The target is a phage tail tube protein, possibly a single domain of it: MPKPKIINLFGTLTGWNNTNVNLFGRDLEGIEAFKYSDSTEIDVAYGAGGMPIGKTRGNYKAEASISLYVEEVIAIQKQLPKGMRFQDIPDFDVPVTFEHQGSLYTDVVRNCSFKDNGKESKNGEGKMVREYTLVPSHIDYNV

The starting binder is a nanobody, numbered sequentially along its chain: DVQLQASGGGSVQAGGSLRLSCVASQNLSSFILMGWYRQVPGSQRERVALIQSGLTFYAGSVEGRFTISRDNAKNSIYLQMNNLKPEDSAVYYCRAILSRGYWGQGTQVTVSS

All structures and changes in binding are computational predictions, and none has been confirmed by measurement.

The first variant carries S53→L, L55→M and F57→G in the binder's CDR2. S53 and L55 make no stable contact, whereas F57 rests against target T97 and L104. Binding is predicted to worsen sharply, and no reliable complex is modelled. Losing the ring may contribute, although the mutations are not tested separately.

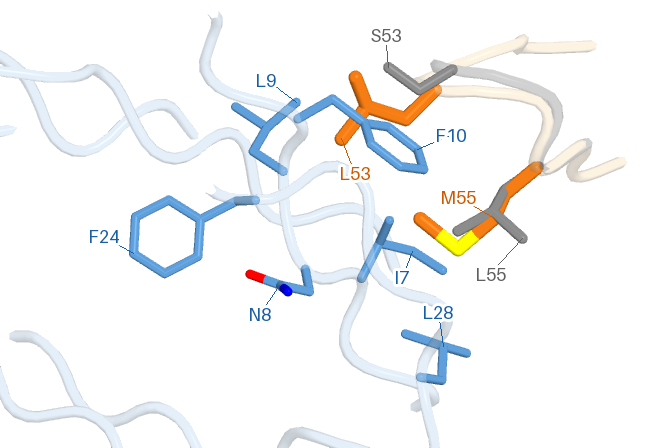
L55→M and S53→L overlaid on the earlier pose near target L9, F10 and F24, with old side chains gray, new ones orange and target residues blue. These views use one predicted model apiece and draw its polar contacts as dashes; the text goes by what most predictions agree on, which may be fewer bonds.

F57→I, Y58→K and A59→D alter the same ring and its CDR2 neighbors, which only graze the target around L104. Engineered into the running best, still the starting design, they are predicted to loosen binding greatly. The binder cannot be placed with confidence, perhaps because new charges lie near a nonpolar contact.

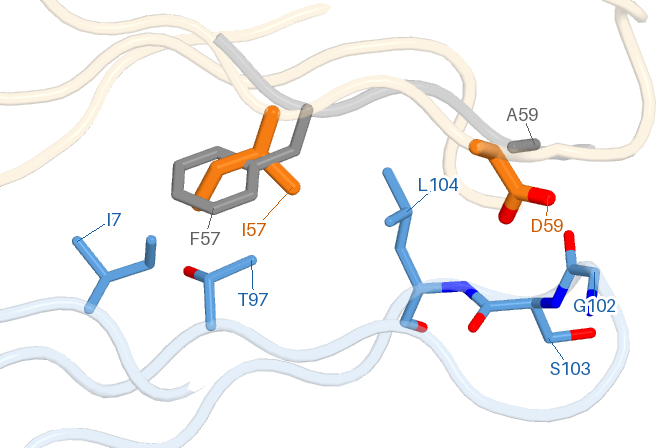
F57→I and A59→D overlaid on the earlier pose near target T97, G102 and L104.

I32→Y changes a CDR1 residue lying against target P95 and V108, while Y58→D and A59→Y revisit the peripheral CDR2 pair. Predicted binding is far worse than that of the running best, with no dependable pose. Tyrosine may be too bulky for the isoleucine's site.

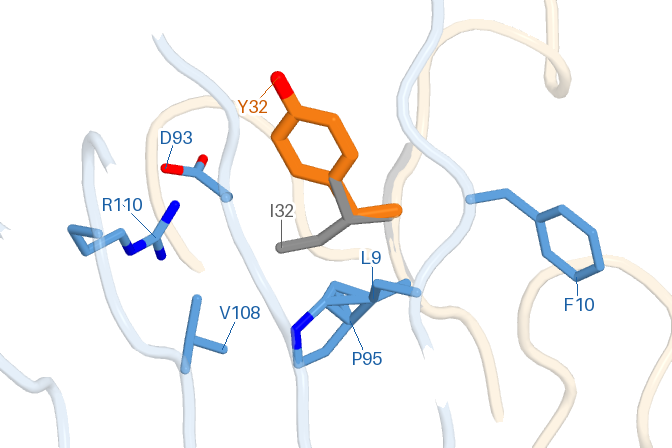
I32→Y overlaid on the earlier pose near target P95 and V108.

S53→G and G54→T change CDR2 positions without lasting contacts, and F57→L replaces the ring over target T97 and L104. The variant behaves in the model as a severely compromised binder. Its placement is uncertain; threonine may restrict a backbone turn that glycine allows.

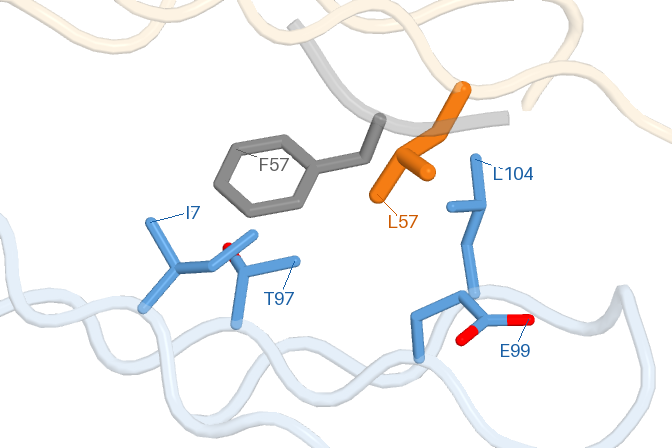
F57→L beside target T97 and L104.

Next come Q52→Y, S53→I and L98→K. Q52 in CDR2 touches target P95 and hydrogen-bonds to T97, S53 is free, and the backbone of L98 in CDR3 bonds to target R110. Predicted binding falls steeply, and no convincing complex emerges. Tyrosine probably cannot reproduce the glutamine's bonding geometry.

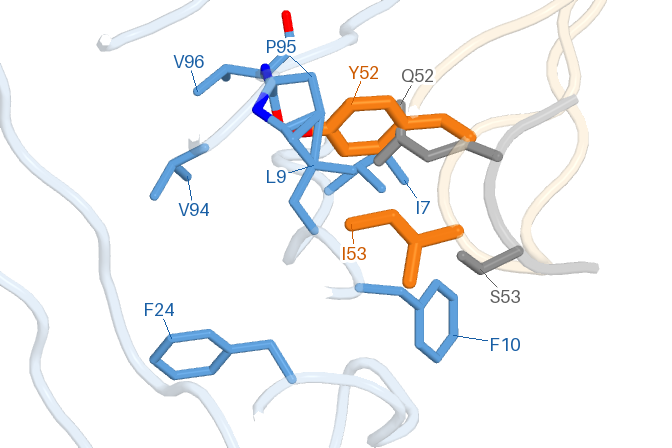
Q52→Y and S53→I overlaid on the earlier pose near target F10, P95 and V96.

I32→L, L33→I and L50→F exchange nonpolar residues. In CDR1, I32 meets target P95 and V108 and L33 meets T106; in CDR2, L50 meets target L104. The mutations are expected to weaken binding greatly, leaving the pose unresolved. Since all three stay hydrophobic, shape may matter here.

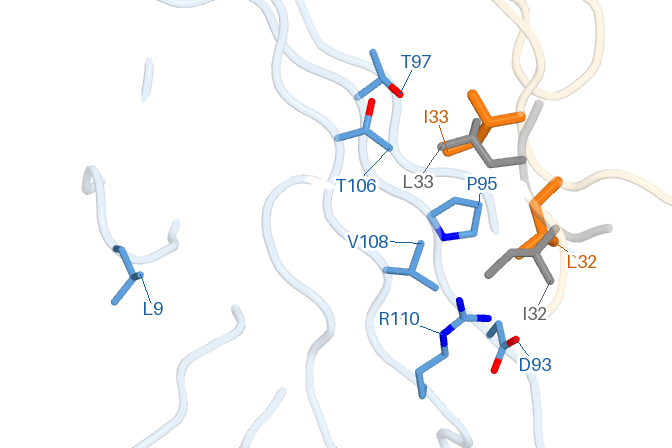
I32→L and L33→I beside target P95, T106 and V108.

Q52→P, S53→G and L55→S remove the glutamine that engages target P95 and T97, along with two uncommitted side chains. Computed binding is worse than that of the running best. The binder docks differently, with P52 against target F10 and N22, and G53 and S55 brushing the region around N22. Proline cannot donate a hydrogen bond, which may help release the original pose.

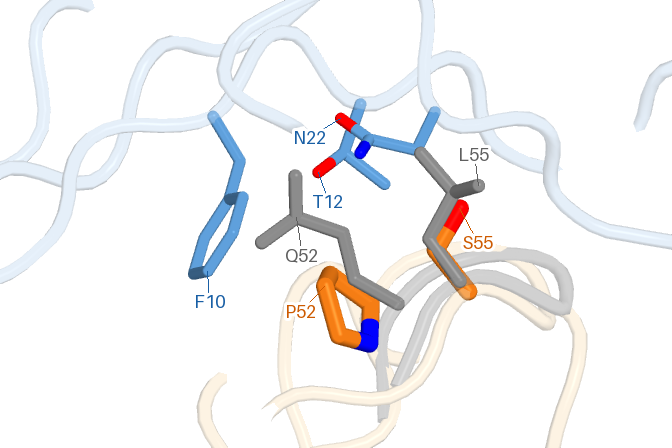
Q52→P and L55→S near target F10 and N22, with the old binder overlaid on the new pose.

I32→Y and L33→F put rings at the CDR1 positions facing target P95, V108 and T106, and L55→S shortens a free side chain. The variant is predicted to be a much poorer binder. No trustworthy pose results, consistent with limited room beneath CDR1.

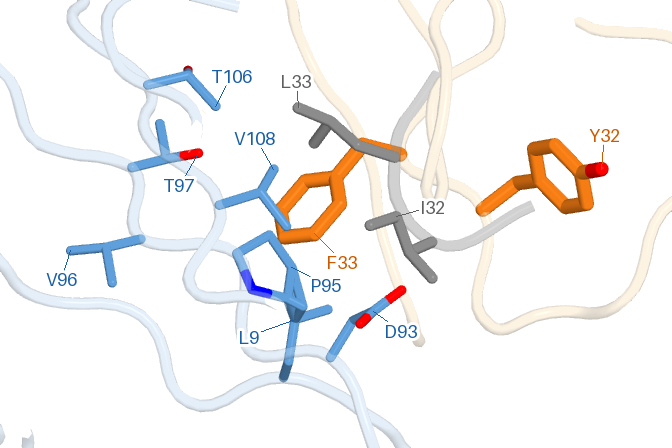
L33→F and I32→Y overlaid on the earlier pose near target P95, T106 and V108.

In the variant with L33→I, L55→I and S99→G, the original L33 contacts target T106, L55 is unengaged, and the S99 backbone in CDR3 bonds to target R110. Modelled binding worsens greatly, with no settled pose. Altered branching at 33 or a more flexible CDR3 could be responsible.

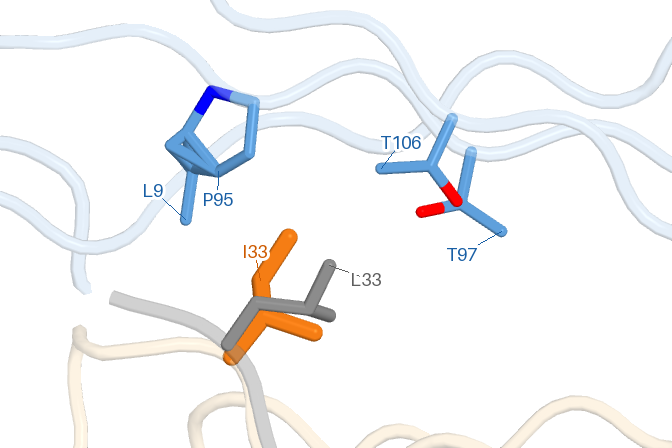
L33→I overlaid on the earlier pose near target T97 and T106.

L50→I, S53→R and F57→A change the leucine against target L104, the free serine and the ring over target T97 and L104. Together they are predicted to tighten binding, and the variant becomes the running best. I50 now contacts target T97 and T106, and A57 contacts W16 and L104. R53 lies along target N20 and forms a salt bridge with D27. These contacts plausibly outweigh the lost ring, which is evidently not indispensable.

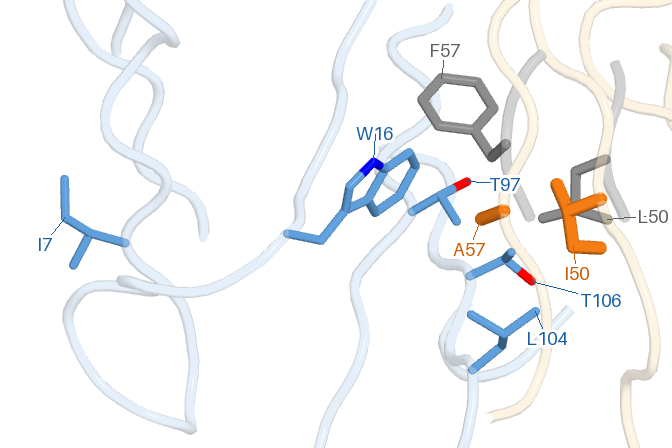
F57→A and L50→I beside target W16, T97, L104 and T106.

On this background, I32→F enlarges the residue against target V108. Y58→W changes one that skims target L104, and I97→P a CDR3 residue that skims target V108 and R110. Expected binding is far below that of the running best, and no reliable pose is found. A ring at 32 may again crowd the interface, or proline may distort CDR3.

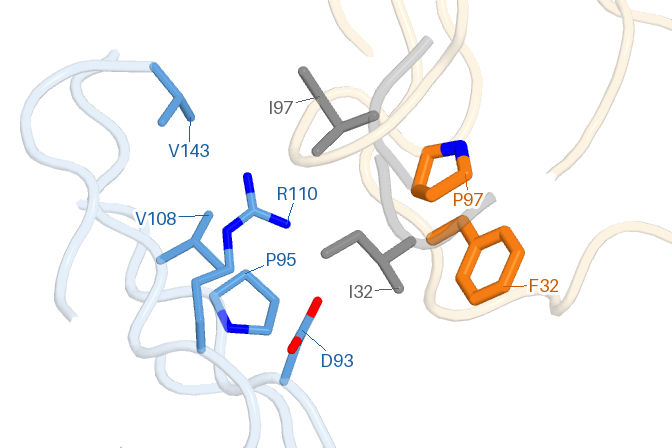
I32→F and I97→P beside target P95, V108 and R110.

I50→L and R53→S restore starting residues, replacing those that contact target T97 and T106, and N20 and D27, respectively. Q52→T shortens the side chain bonded to target T97 and the P95 backbone. The variant is modelled as a weaker binder. The pose shifts and L50 meets target T97 and L104, but T52 and S53 hold no stable contact, and A57 leaves target W16. Threonine is probably too short to replace glutamine, and the salt bridge is also gone.

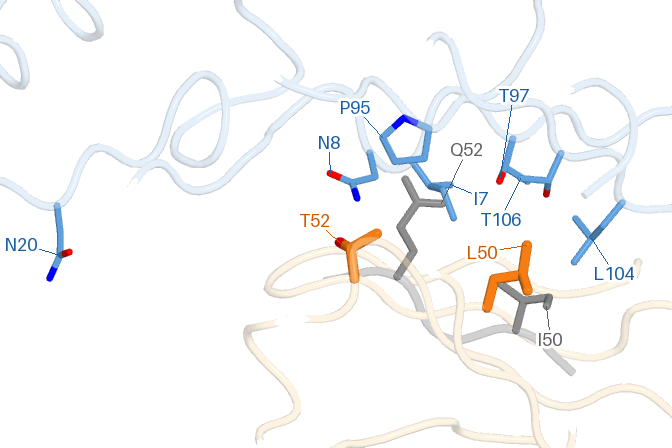
Q52→T and I50→L beside target P95, T97 and L104.

R53→G removes the arginine paired with target D27, L55→R replaces a leucine now touching target N18, and A57→F restores the ring where alanine meets target W16 and L104. Predicted binding improves, making this the running best. G53 only brushes target N20 and D27, R55 leans on N17, and F57 covers N18, T97 and L104. The unchanged Q52 gains a hydrogen bond to the target N18 backbone and contacts with N20 and V96. Glycine may let CDR2 settle closer, more than compensating for the salt bridge, though no mutation can be credited alone.

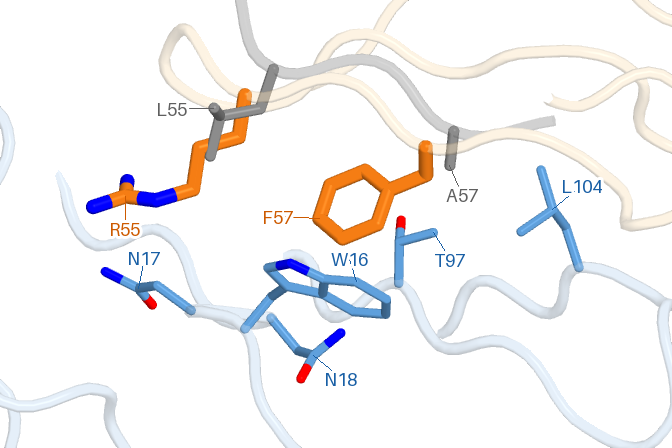
A57→F and L55→R beside target N17, N18, T97 and L104.

F57→Y adds a hydroxyl to the ring over target N18, T97 and L104. It comes with Y58→F, at the edge of target E99 and L104, and R100→D, in CDR3 at the edge of target R110. The mutations are predicted to leave binding about the same, and are not carried forward. Y57 keeps target T97 and L104 and bonds to the N17 backbone, F58 stays marginal, and D100 finds no lasting partner. Binder R47 gains a hydrogen bond to target T106 while binder I97 leaves target V143, so gains and losses may cancel.

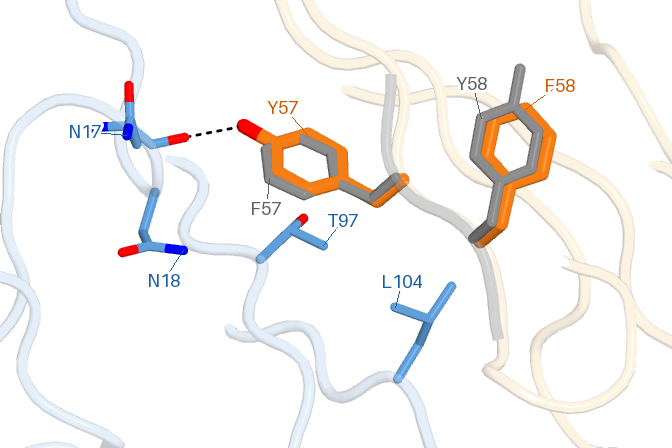
F57→Y and Y58→F beside target N17, T97 and L104.

I50→F enlarges the residue against target T97, and Q52→L replaces the amide bonded to target N18, P95 and T97. R95→W changes a CDR3 residue just reaching target V143. Predicted binding is far worse than that of the running best, without a credible pose. Leucine cannot make the glutamine's side-chain hydrogen bonds, and the rings may not fit.

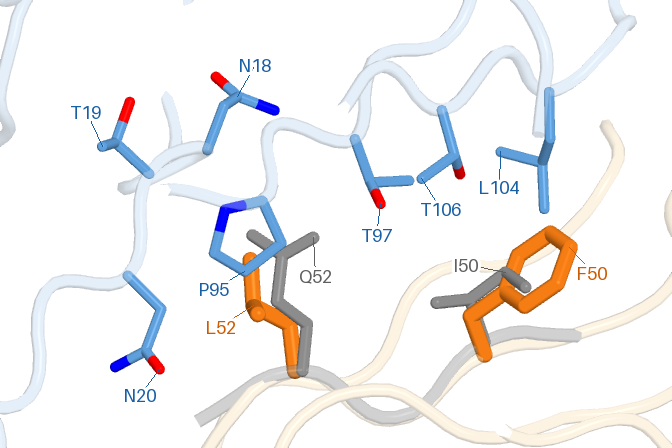
Q52→L and I50→F overlaid on the earlier pose near target N18, P95 and T97.

G53→L adds bulk close to target N20 and D27, F57→Y again alters the ring over target N18, T97 and L104, and L98→Y changes a residue whose backbone bonds to target R110. The variant is computed to be a much weaker binder. The pose shifts, bringing L53 to target F10 and Y57 to N8 and T97, while Y98 keeps the backbone bond. R55 gains a salt bridge with target D27, but Q52 loses target N18 and N20, and I32 loses target P95. Because Y57 was tolerated earlier, L53 or Y98 is the likelier cause.

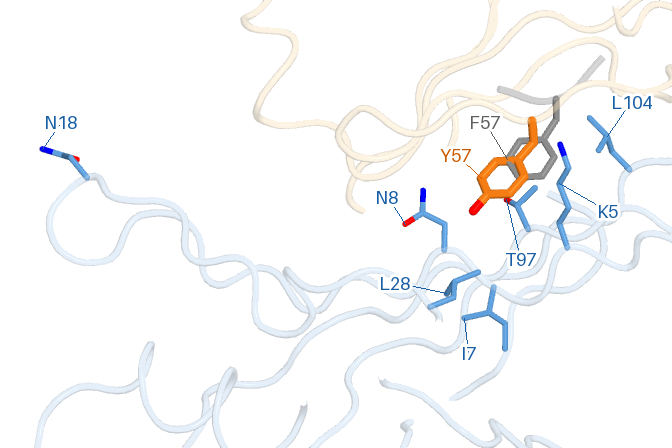
F57→Y beside target N8, N18, T97 and L104.

The best design overall differs from the start by L50→I, S53→G and L55→R, and is predicted to bind far better, with a confidently modelled interface: DVQLQASGGGSVQAGGSLRLSCVASQNLSSFILMGWYRQVPGSQRERVAIIQGGRTFYAGSVEGRFTISRDNAKNSIYLQMNNLKPEDSAVYYCRAILSRGYWGQGTQVTVSS

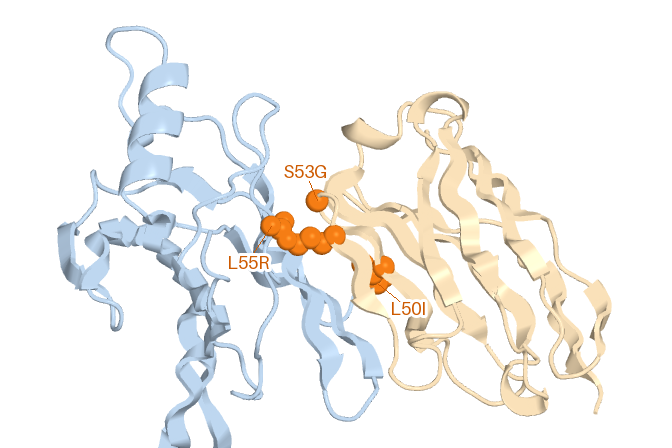
The final complex, with the target pale blue, the binder pale orange and the side chains that differ from the start as orange spheres.

The predictions favor a binder that covers the target's strand surface from P95 to V108 with closely fitting nonpolar side chains and reaches the N17–N20 loop with CDR2. Binder I32 and L33 suit target P95, V108 and T106, I50 suits target T97, and an aromatic ring at 57 suits target T97 and L104, although alanine serves in one context. Glutamine at 52 supplies hydrogen bonds to target N18, P95 and T97, and is best accompanied by glycine at 53 and arginine at 55. Outside CDR1 and CDR2, binder Y37 bonds to the backbone of target V143, R47 to L104, N142 and V143, and G60 to G102; none of these framework residues was varied. In CDR3, I97 rests on target V143 and the L98 backbone bonds to target R110.

The predictions disfavor replacing binder I32, L33 or Q52, and placing a ring at 50 or a branched hydrophobic residue at 53. A salt bridge to target D27 appears optional. Because every variant combines mutations, these preferences are inferences from recurring patterns.